Reading side-chain swaps in an antibody against a DnaJ-like protein

The target is a DnaJ-like protein from Cytophagales, possibly a single domain of it. The binder is an antibody Fv.

Target sequence: MEFEAYLRLKKIDPQTFSTVDPDRYAEWKALFITMHPESFTAQKKFLVNEIRRRYHLKEDVSKPQ

Starting design: VH: QVQLVQSGAEVKKPGSSVKVSCKASGGTFGDDDVSWVRQAPGQGLEWMGWIFPSDGSANYAQKFQGRVIITADESSNTAYMELNSLKSEDTAVYYCAKEVYLYDSSSSYVSADAMDIWGQGTMVTVSS VL: DIVLTQTPLSLPVSLGDQASISCRSSQSLLNSDGNTYLHWYLQKPGQSPKLLIYKVSNRASGVPDRFSGSGSGTDFTLKISRVEAEDLGVYFCSQSANGEYTTFGAGTKLELK

The two are predicted to dock like this:
Amino acid sequence: MEFEAYLRLKKIDPQTFSTVDPDRYAEWKALFITMHPESFTAQKKFLVNEIRRRYHLKEDVSKPQ
Amino acid sequence: QVQLVQSGAEVKKPGSSVKVSCKASGGTFGDDDVSWVRQAPGQGLEWMGWIFPSDGSANYAQKFQGRVIITADESSNTAYMELNSLKSEDTAVYYCAKEVYLYDSSSSYVSADAMDIWGQGTMVTVSS
Amino acid sequence: DIVLTQTPLSLPVSLGDQASISCRSSQSLLNSDGNTYLHWYLQKPGQSPKLLIYKVSNRASGVPDRFSGSGSGTDFTLKISRVEAEDLGVYFCSQSANGEYTTFGAGTKLELK
Repeated sequence: MEFEAYLRLKKIDPQTFSTVDPDRYAEWKALFITMHPESFTAQKKFLVNEIRRRYHLKEDVSKPQ
Repeated sequence: QVQLVQSGAEVKKPGSSVKVSCKASGGTFGDDDVSWVRQAPGQGLEWMGWIFPSDGSANYAQKFQGRVIITADESSNTAYMELNSLKSEDTAVYYCAKEVYLYDSSSSYVSADAMDIWGQGTMVTVSS
Repeated sequence: DIVLTQTPLSLPVSLGDQASISCRSSQSLLNSDGNTYLHWYLQKPGQSPKLLIYKVSNRASGVPDRFSGSGSGTDFTLKISRVEAEDLGVYFCSQSANGEYTTFGAGTKLELK
């Protein structure tokens, strides 16, 4: 599984994550390719939700309500 | 526009449990988190925890860790908060709130976890 | 936990007055993403809380421009330029700086003299 596909599965916007937090993105990508995605999720578990809540992937994010 | 509709008021005895429901109507939770917040009579707001209904992951305030269970059923668009081992100090109005991601006009990405849509509240009274 | 201290706890006003409410945080609310996650809510009597201001200074939809938020780091202020009757109620600040937990201030009751 590619890292960006993993991020989308976790509802994390890969473009926003890489643009706003490039150092963390690079660190996560480098670690991700060394292990199974489930092991990556287990190691990062609380941080995955923090990153999702900050860089949330939504179908329509163009306008506030 | 989505609305959050909560279950009705409950009267409980000390030591029992309560489970409050929160249903999304006129829409879905939309991959947004749902928070639970309570308010004792004449008191301020107290955050209890949130759930991400899409995958069922939840996080709880330390004060409630071990007594609260927050769950969601995507098929029914309903979130639940269960509080166990009730005490008289758990007498409060319990709110659910949908956290929304608000456009940040200073950037091109959505970031915010403010609670924009609130349920009507559920009064839970704990008395012997 | 991050503690939010609101002052004053009660703010008596006359209609048309300017009002100012303070929220002080026990630690910085700046996230590593460069945003400051400090929000304001208004709860009118008998109603659910309503979002007023998000991320320090952004007004929620439908909130009049007489409401403004400011501040940075640990010190934040909500101002109302001309208090109207519909503004009466309890104002809460909240924070979600680390994305895992939310805390609320104790509230400031805006009430008529």

The site is rich in positive charge. It includes a helical stretch bearing Asn49, Arg52, Arg53 and Arg54, the loop residue Lys11, and a tail running through His56 and Lys58 to Pro64. Binder residues carry H: for the heavy chain or L: for the light chain, and target residues have no prefix. Numbering is sequential along each chain rather than by an antibody scheme.

All structures and changes in binding here are computed predictions, not measurements. Each candidate is made from the running best and compared with it.

Problem. How does H:Y103H + L:S96N, in CDR-H3 and CDR-L3, compare with the starting design?

Solution. It ranks about level, so the starting design remains the running best. H:Tyr103 packs on Pro64, while the histidine rests on neighbouring Lys63. L:Asn96 keeps the serine's backbone hydrogen bond to Arg54, so the pair largely exchanges like for like.

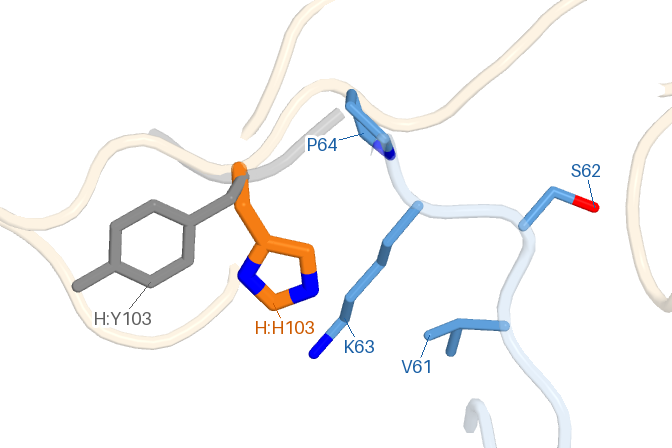
H:Y103H is shown near Lys63 and Pro64, with the old side chain gray, the new one orange and target residues blue. The close-ups each come from a single predicted structure, whose polar contacts are dashed; the discussion ignores those that don't recur across predictions.

Problem. What does an acid do at that CDR-H3 position, as H:Y103D?

Solution. The rank is essentially unchanged, and the swap is not kept. The aspartate trades packing on Pro64 for a salt bridge with Lys58, but H:Asp32 and H:Tyr101 lose their own contacts with that lysine. The new bridge seems only to replace an old one.

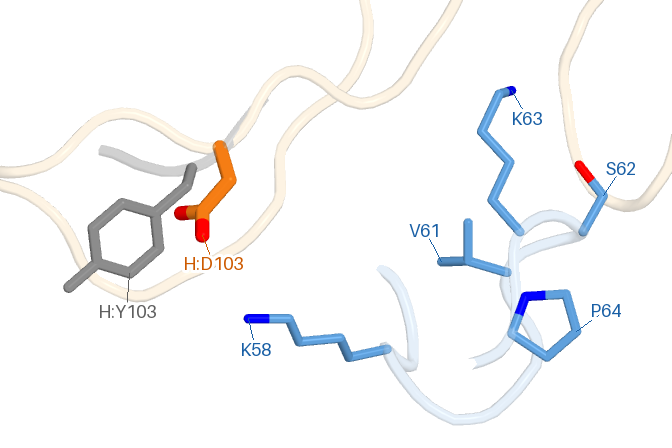
H:Y103D is shown with Lys58 and Pro64.

Problem. How does L:Y37K, a lysine for a tyrosine in CDR-L1, fare?

Solution. It ranks higher and becomes the running best. The tyrosine packs on Arg54, whereas the lysine only grazes Arg53. The pose shifts: H:Tyr101 gains a hydrogen bond to Arg52 and H:Ala112 packs on Arg53, while the H:Asp31 bond to His56 and the contacts of H:Asp32 and H:Tyr101 with Lys58 go. Charge hardly explains a lysine beside arginines, so the benefit probably comes from the new seating.

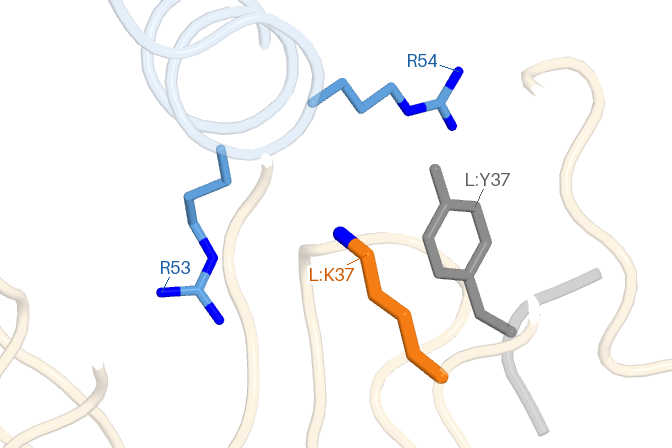
L:Y37K is shown beside Arg53 and Arg54.

Problem. What follows from H:V100I + H:Y101K, at adjacent CDR-H3 positions?

Solution. The candidate ranks lower and is dropped. H:Val100 has no stable target contact, but H:Tyr101 hydrogen-bonds to Arg52 and packs on Arg53 and His56. Replacing that ring with a positive charge is the likelier cause, though the swaps are not separated and the candidate's pose is too uncertain to confirm it.

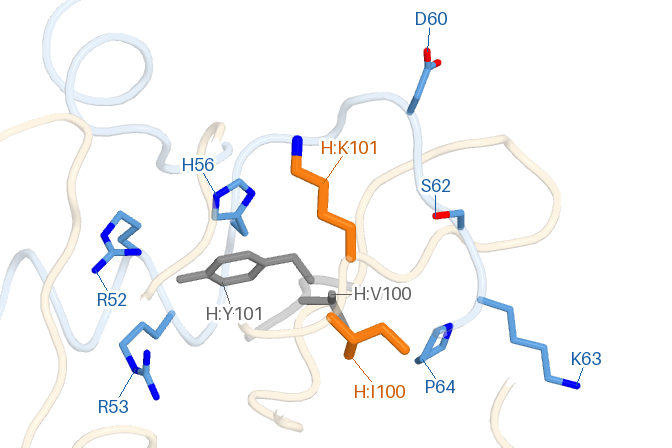
H:V100I + H:Y101K is laid onto the earlier design's pose, near Arg52, Arg53 and His56.

Problem. Where does L:Y54H + L:S61D, in the framework and CDR-L2, rank?

Solution. Lower, so the running best stands. L:Tyr54 packs on Pro64 and L:Ser61 brushes Gln65, but neither replacement holds a lasting contact. H:Ala112 also leaves Arg53, although H:Asn59 gains packing on Phe46. A looser hold on the tail may contribute, but the cost cannot be assigned to either swap.

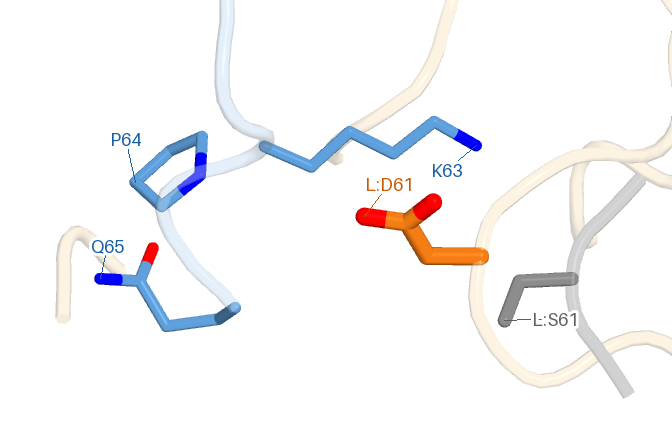
L:S61D is shown near Lys63, Pro64 and Gln65.

Problem. What is the effect of H:W50Y + H:Y109E, in CDR-H2 and CDR-H3?

Solution. This pair ranks higher, and both swaps carry forward. H:Tyr50 packs on Asn49 and Arg53, as the tryptophan does. Position H:109 leaves Thr16 and Val20, its glutamate forming a salt bridge with Lys58. In the shifted pose, H:Asp55 pairs with Lys10 and H:Asn59 packs on Phe46 and bonds to its backbone, while the H:Tyr101 bond to Arg52 and H:Ala112 packing on Arg53 are lost. The smaller ring and the added acid could each help.

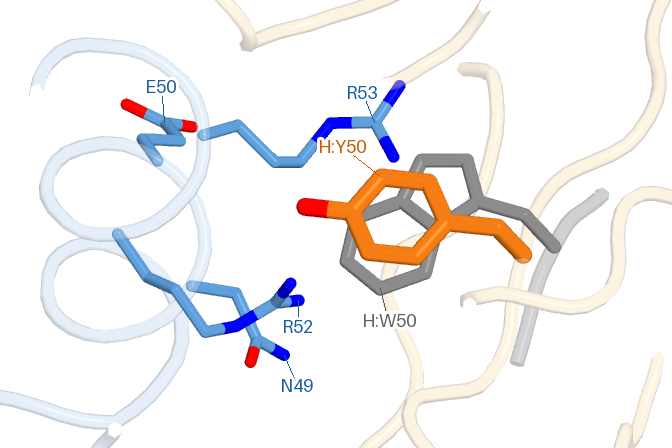
H:W50Y is shown with Asn49, Glu50, Arg52 and Arg53.

Problem. How do two tryptophans for two aspartates, H:D31W + H:D55W in CDR-H1 and CDR-H2, compare?

Solution. They rank far lower and are discarded. The aspartates form salt bridges with Lys11 and Lys10 respectively. H:Trp31 still packs on Lys11, and H:Trp55 covers Leu9, Lys10 and Lys11, but neither can pair with a charge. The H:Glu109 bridge to Lys58 also breaks. Added surface apparently cannot make up for the lost charge pairing.

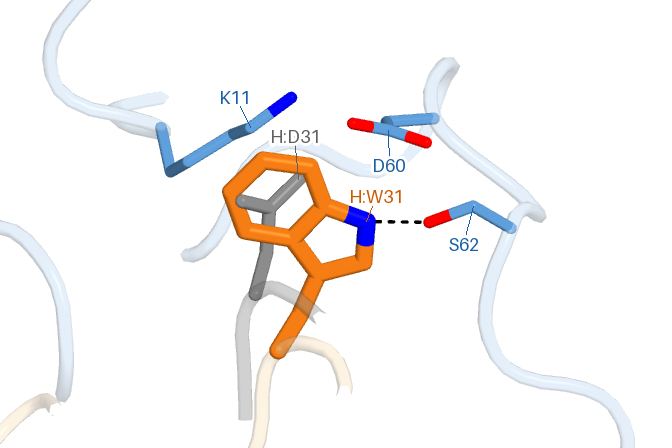
H:D31W is shown near Lys11, Asp60 and Ser62.

Problem. What happens with H:F52W + H:S57V, both in CDR-H2?

Solution. The candidate ranks higher and takes over as the running best. H:Trp52 keeps the phenylalanine's packing on Lys11 and Arg52 and also reaches Lys10. The serine hydrogen-bonds to Asn49, whereas H:Val57 makes a backbone bond to it and packs on Lys45, Phe46 and Asn49. H:Tyr101 regains Arg52, packs on Arg53 and bonds backbone to backbone with Ser62, though L:Asp33 leaves Val20. Fuller packing, partly on the greasy stems of lysines, plausibly explains the pair's shared gain.

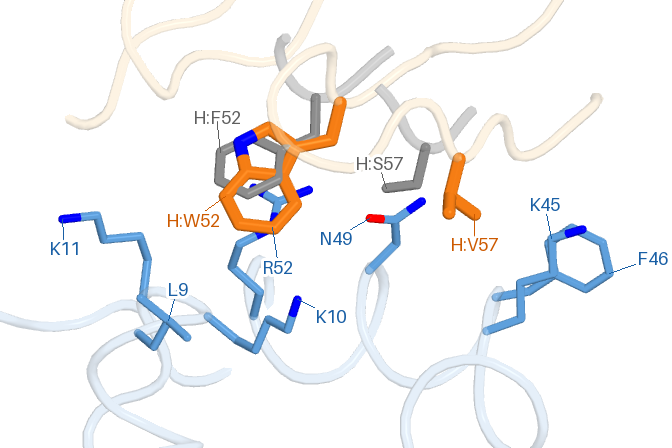
H:F52W + H:S57V is shown with Lys10, Lys11, Lys45, Phe46, Asn49 and Arg52.

Problem. How does a larger side chain in CDR-H3, H:V110Y, fare?

Solution. It roughly ties and is not adopted. The valine packs on His56, Lys58 and Val61, while the tyrosine packs on Glu59 and Val61 and bonds to the Val61 backbone. H:Tyr101 loses contacts with Arg52, Arg53 and Ser62, so gains and losses appear to cancel.

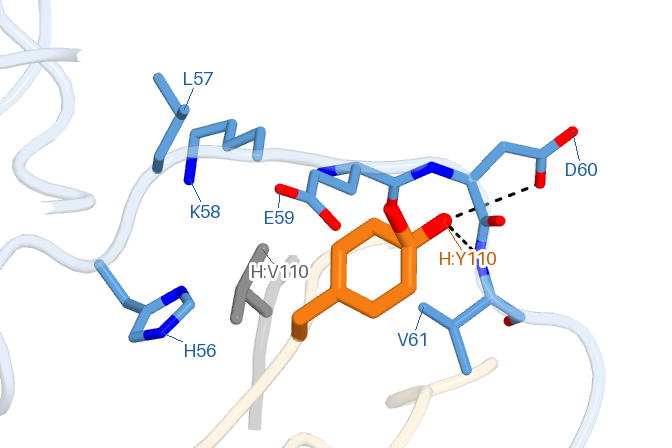
H:V110Y is shown with His56, Lys58, Glu59 and Val61.

Problem. What does the framework swap L:Y54W do?

Solution. The rank holds about steady, and the tyrosine stays. The tryptophan gives up packing on Pro64. H:Ala112 gains His56, while H:Val57 packing on Asn49 and H:Tyr101 contacts with Arg52 and Arg53 drop out. These losses do not explain the tie, but it suggests that this Pro64 contact is dispensable.

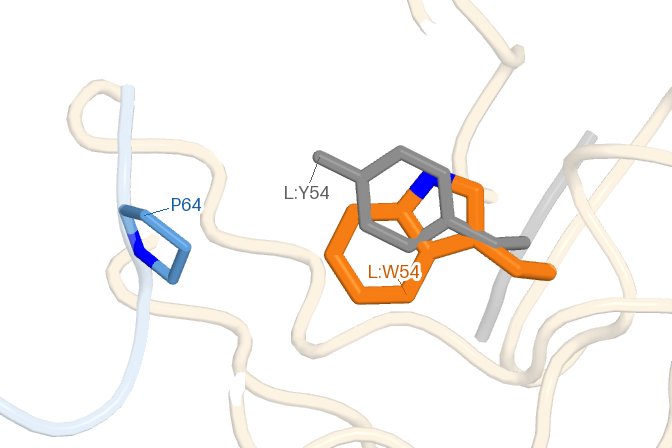
L:Y54W is shown with Pro64.

Problem. How does L:S96T, which adds a methyl group in CDR-L3, compare?

Solution. It ranks much the same and is left behind. By now L:Ser96 has no persistent target contact, and the threonine only skims Arg53. H:Val110 stops packing on Lys58, with little apparent consequence.

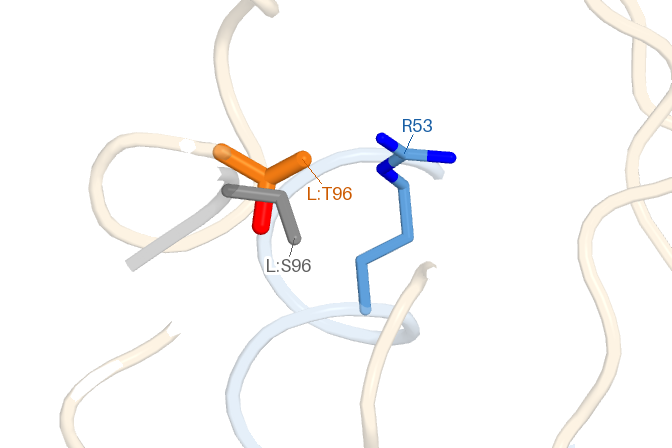
L:S96T is shown near Arg53.

Problem. What happens when H:Y50W restores the original CDR-H2 tryptophan?

Solution. The rank falls far lower, so H:Tyr50 stays. Both rings pack on Asn49 and Arg53, but the neighbours change. H:Asp55 abandons its Lys10 salt bridge for a hydrogen bond to Asn49, and H:Val57 loses its packing and backbone bond there. The bulkier ring probably unsettles the loop. This isolates a preference for tyrosine, at least in the current design.

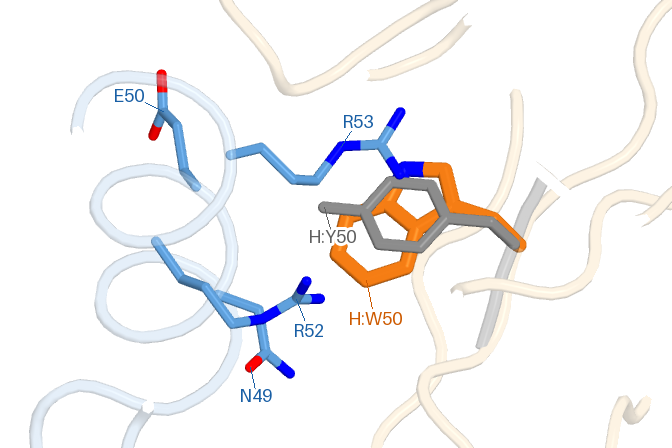
H:Y50W is shown with Asn49, Glu50, Arg52 and Arg53.

Problem. Where does H:V57W, further along CDR-H2, rank?

Solution. It ranks lower and is not kept. The tryptophan retains Lys45 and the backbone bond to Asn49, but loses the valine's packing on Phe46 and Asn49. Farther away, H:Leu102 and L:Tyr54 release Pro64, and H:Val110 releases Lys58. A compact side chain seems to fit this helix surface better.

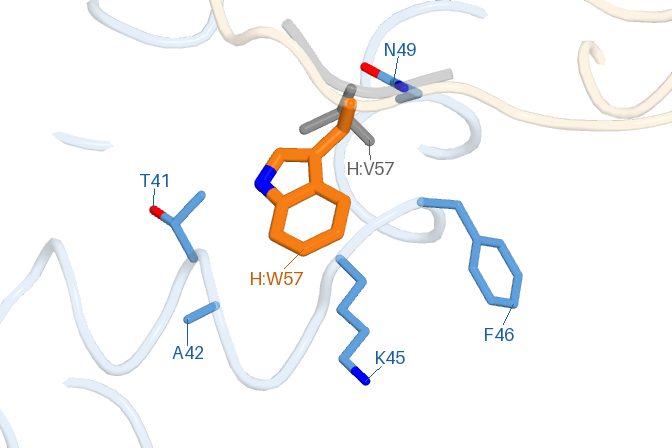
H:V57W is shown with Lys45, Phe46 and Asn49.

Problem. What comes of H:Y50W + H:V110P, in CDR-H2 and CDR-H3?

Solution. Far lower is the result, and the running best stands. H:Trp50 again packs on Asn49 and Arg53, and again H:Asp55 loses Lys10 and H:Val57 loses Asn49. The proline keeps Val61 but not His56 or Lys58. Since H:Y50W causes a large fall by itself, the proline's share is unclear.

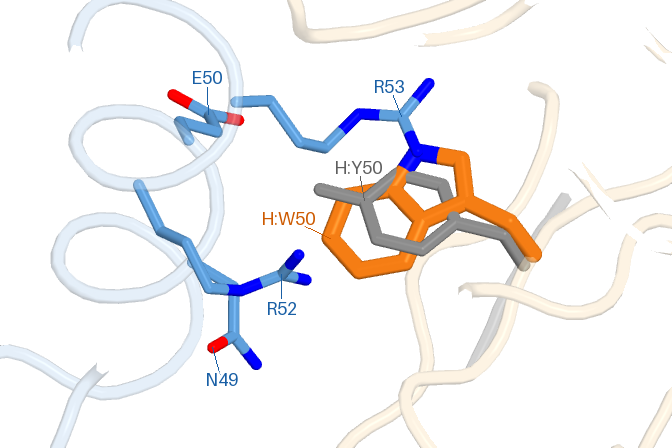
H:Y50W is shown among Asn49, Glu50, Arg52 and Arg53.

Problem. How does H:V57L + L:G99Y, in CDR-H2 and CDR-L3, fare?

Solution. It ranks far lower and is set aside. The leucine keeps the backbone bond to Asn49 but packs on Val48 instead of Lys45, Phe46 and Asn49. L:Tyr99 packs on Arg53 and Arg54 but loses the glycine's backbone bond to Arg53. L:Lys37 also loses a bond it has by now formed to the Arg53 backbone, and H:Tyr101 loses Ser62. Either enlargement could be crowding the interface.

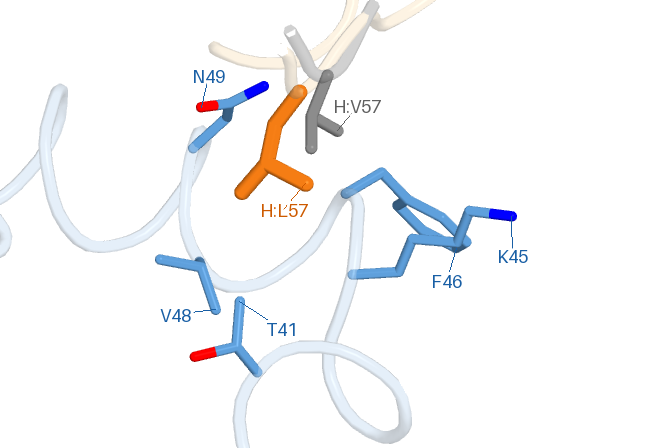
H:V57L is shown with Lys45, Phe46, Val48 and Asn49.

Problem. What does H:Y50K + H:V57G do to CDR-H2?

Solution. The candidate ranks far lower and is not carried forward. No reliable pose emerges, so its contacts are unknown. The swaps remove the ring on Asn49 and Arg53 and the valine on Lys45 and Phe46. Lost packing and a positive charge near arginines are both plausible causes.

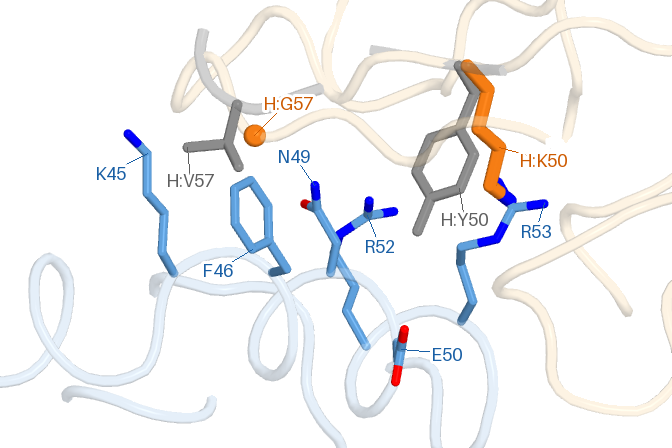
H:Y50K + H:V57G is laid onto the earlier design's pose, near Lys45, Phe46, Asn49 and Arg53.

The overall best carries L:Y37K + H:W50Y + H:Y109E + H:F52W + H:S57V. It ranks far higher than the starting design, and its predicted interface is moderately confident.

Final design: VH: QVQLVQSGAEVKKPGSSVKVSCKASGGTFGDDDVSWVRQAPGQGLEWMGYIWPSDGVANYAQKFQGRVIITADESSNTAYMELNSLKSEDTAVYYCAKEVYLYDSSSSEVSADAMDIWGQGTMVTVSS VL: DIVLTQTPLSLPVSLGDQASISCRSSQSLLNSDGNTKLHWYLQKPGQSPKLLIYKVSNRASGVPDRFSGSGSGTDFTLKISRVEAEDLGVYFCSQSANGEYTTFGAGTKLELK

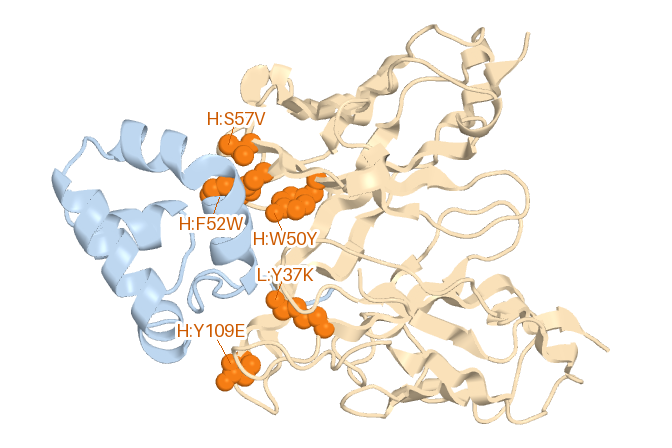
The whole final complex is shown with the target pale blue, the binder pale orange and the side chains that differ from the start as orange spheres.

Against this target, the predictions favor acids facing its positive charges: H:Asp31 at Lys11, H:Asp55 at Lys10, H:Asp33 at Arg52 and Arg53, and H:Glu99 and H:Asp113 at Arg53. Only the first two are tested, and only together. H:Glu109 is retained but has no clear final contact, so its own value is uncertain.

They also favor closely sized packing in CDR-H2, with tyrosine at H:50 on Asn49 and Arg53, compact valine at H:57 on Lys45 and Phe46, and, as that valine's partner swap, tryptophan at H:52 across Lys10, Lys11 and Arg52. H:Tyr101 supplies a ring and hydrogen bonds near Arg52, while L:Lys37 and L:Gly99 hold Arg53 through backbone bonds. Positions H:103, H:110 and L:96 tolerate some variation without gain.

The predictions argue against tryptophan at H:50 or H:57 and against replacing the lysine-facing aspartates with bulk. Less certainly, since these come from paired swaps, they disfavor lysine at H:50 or H:101 and a large side chain at L:99.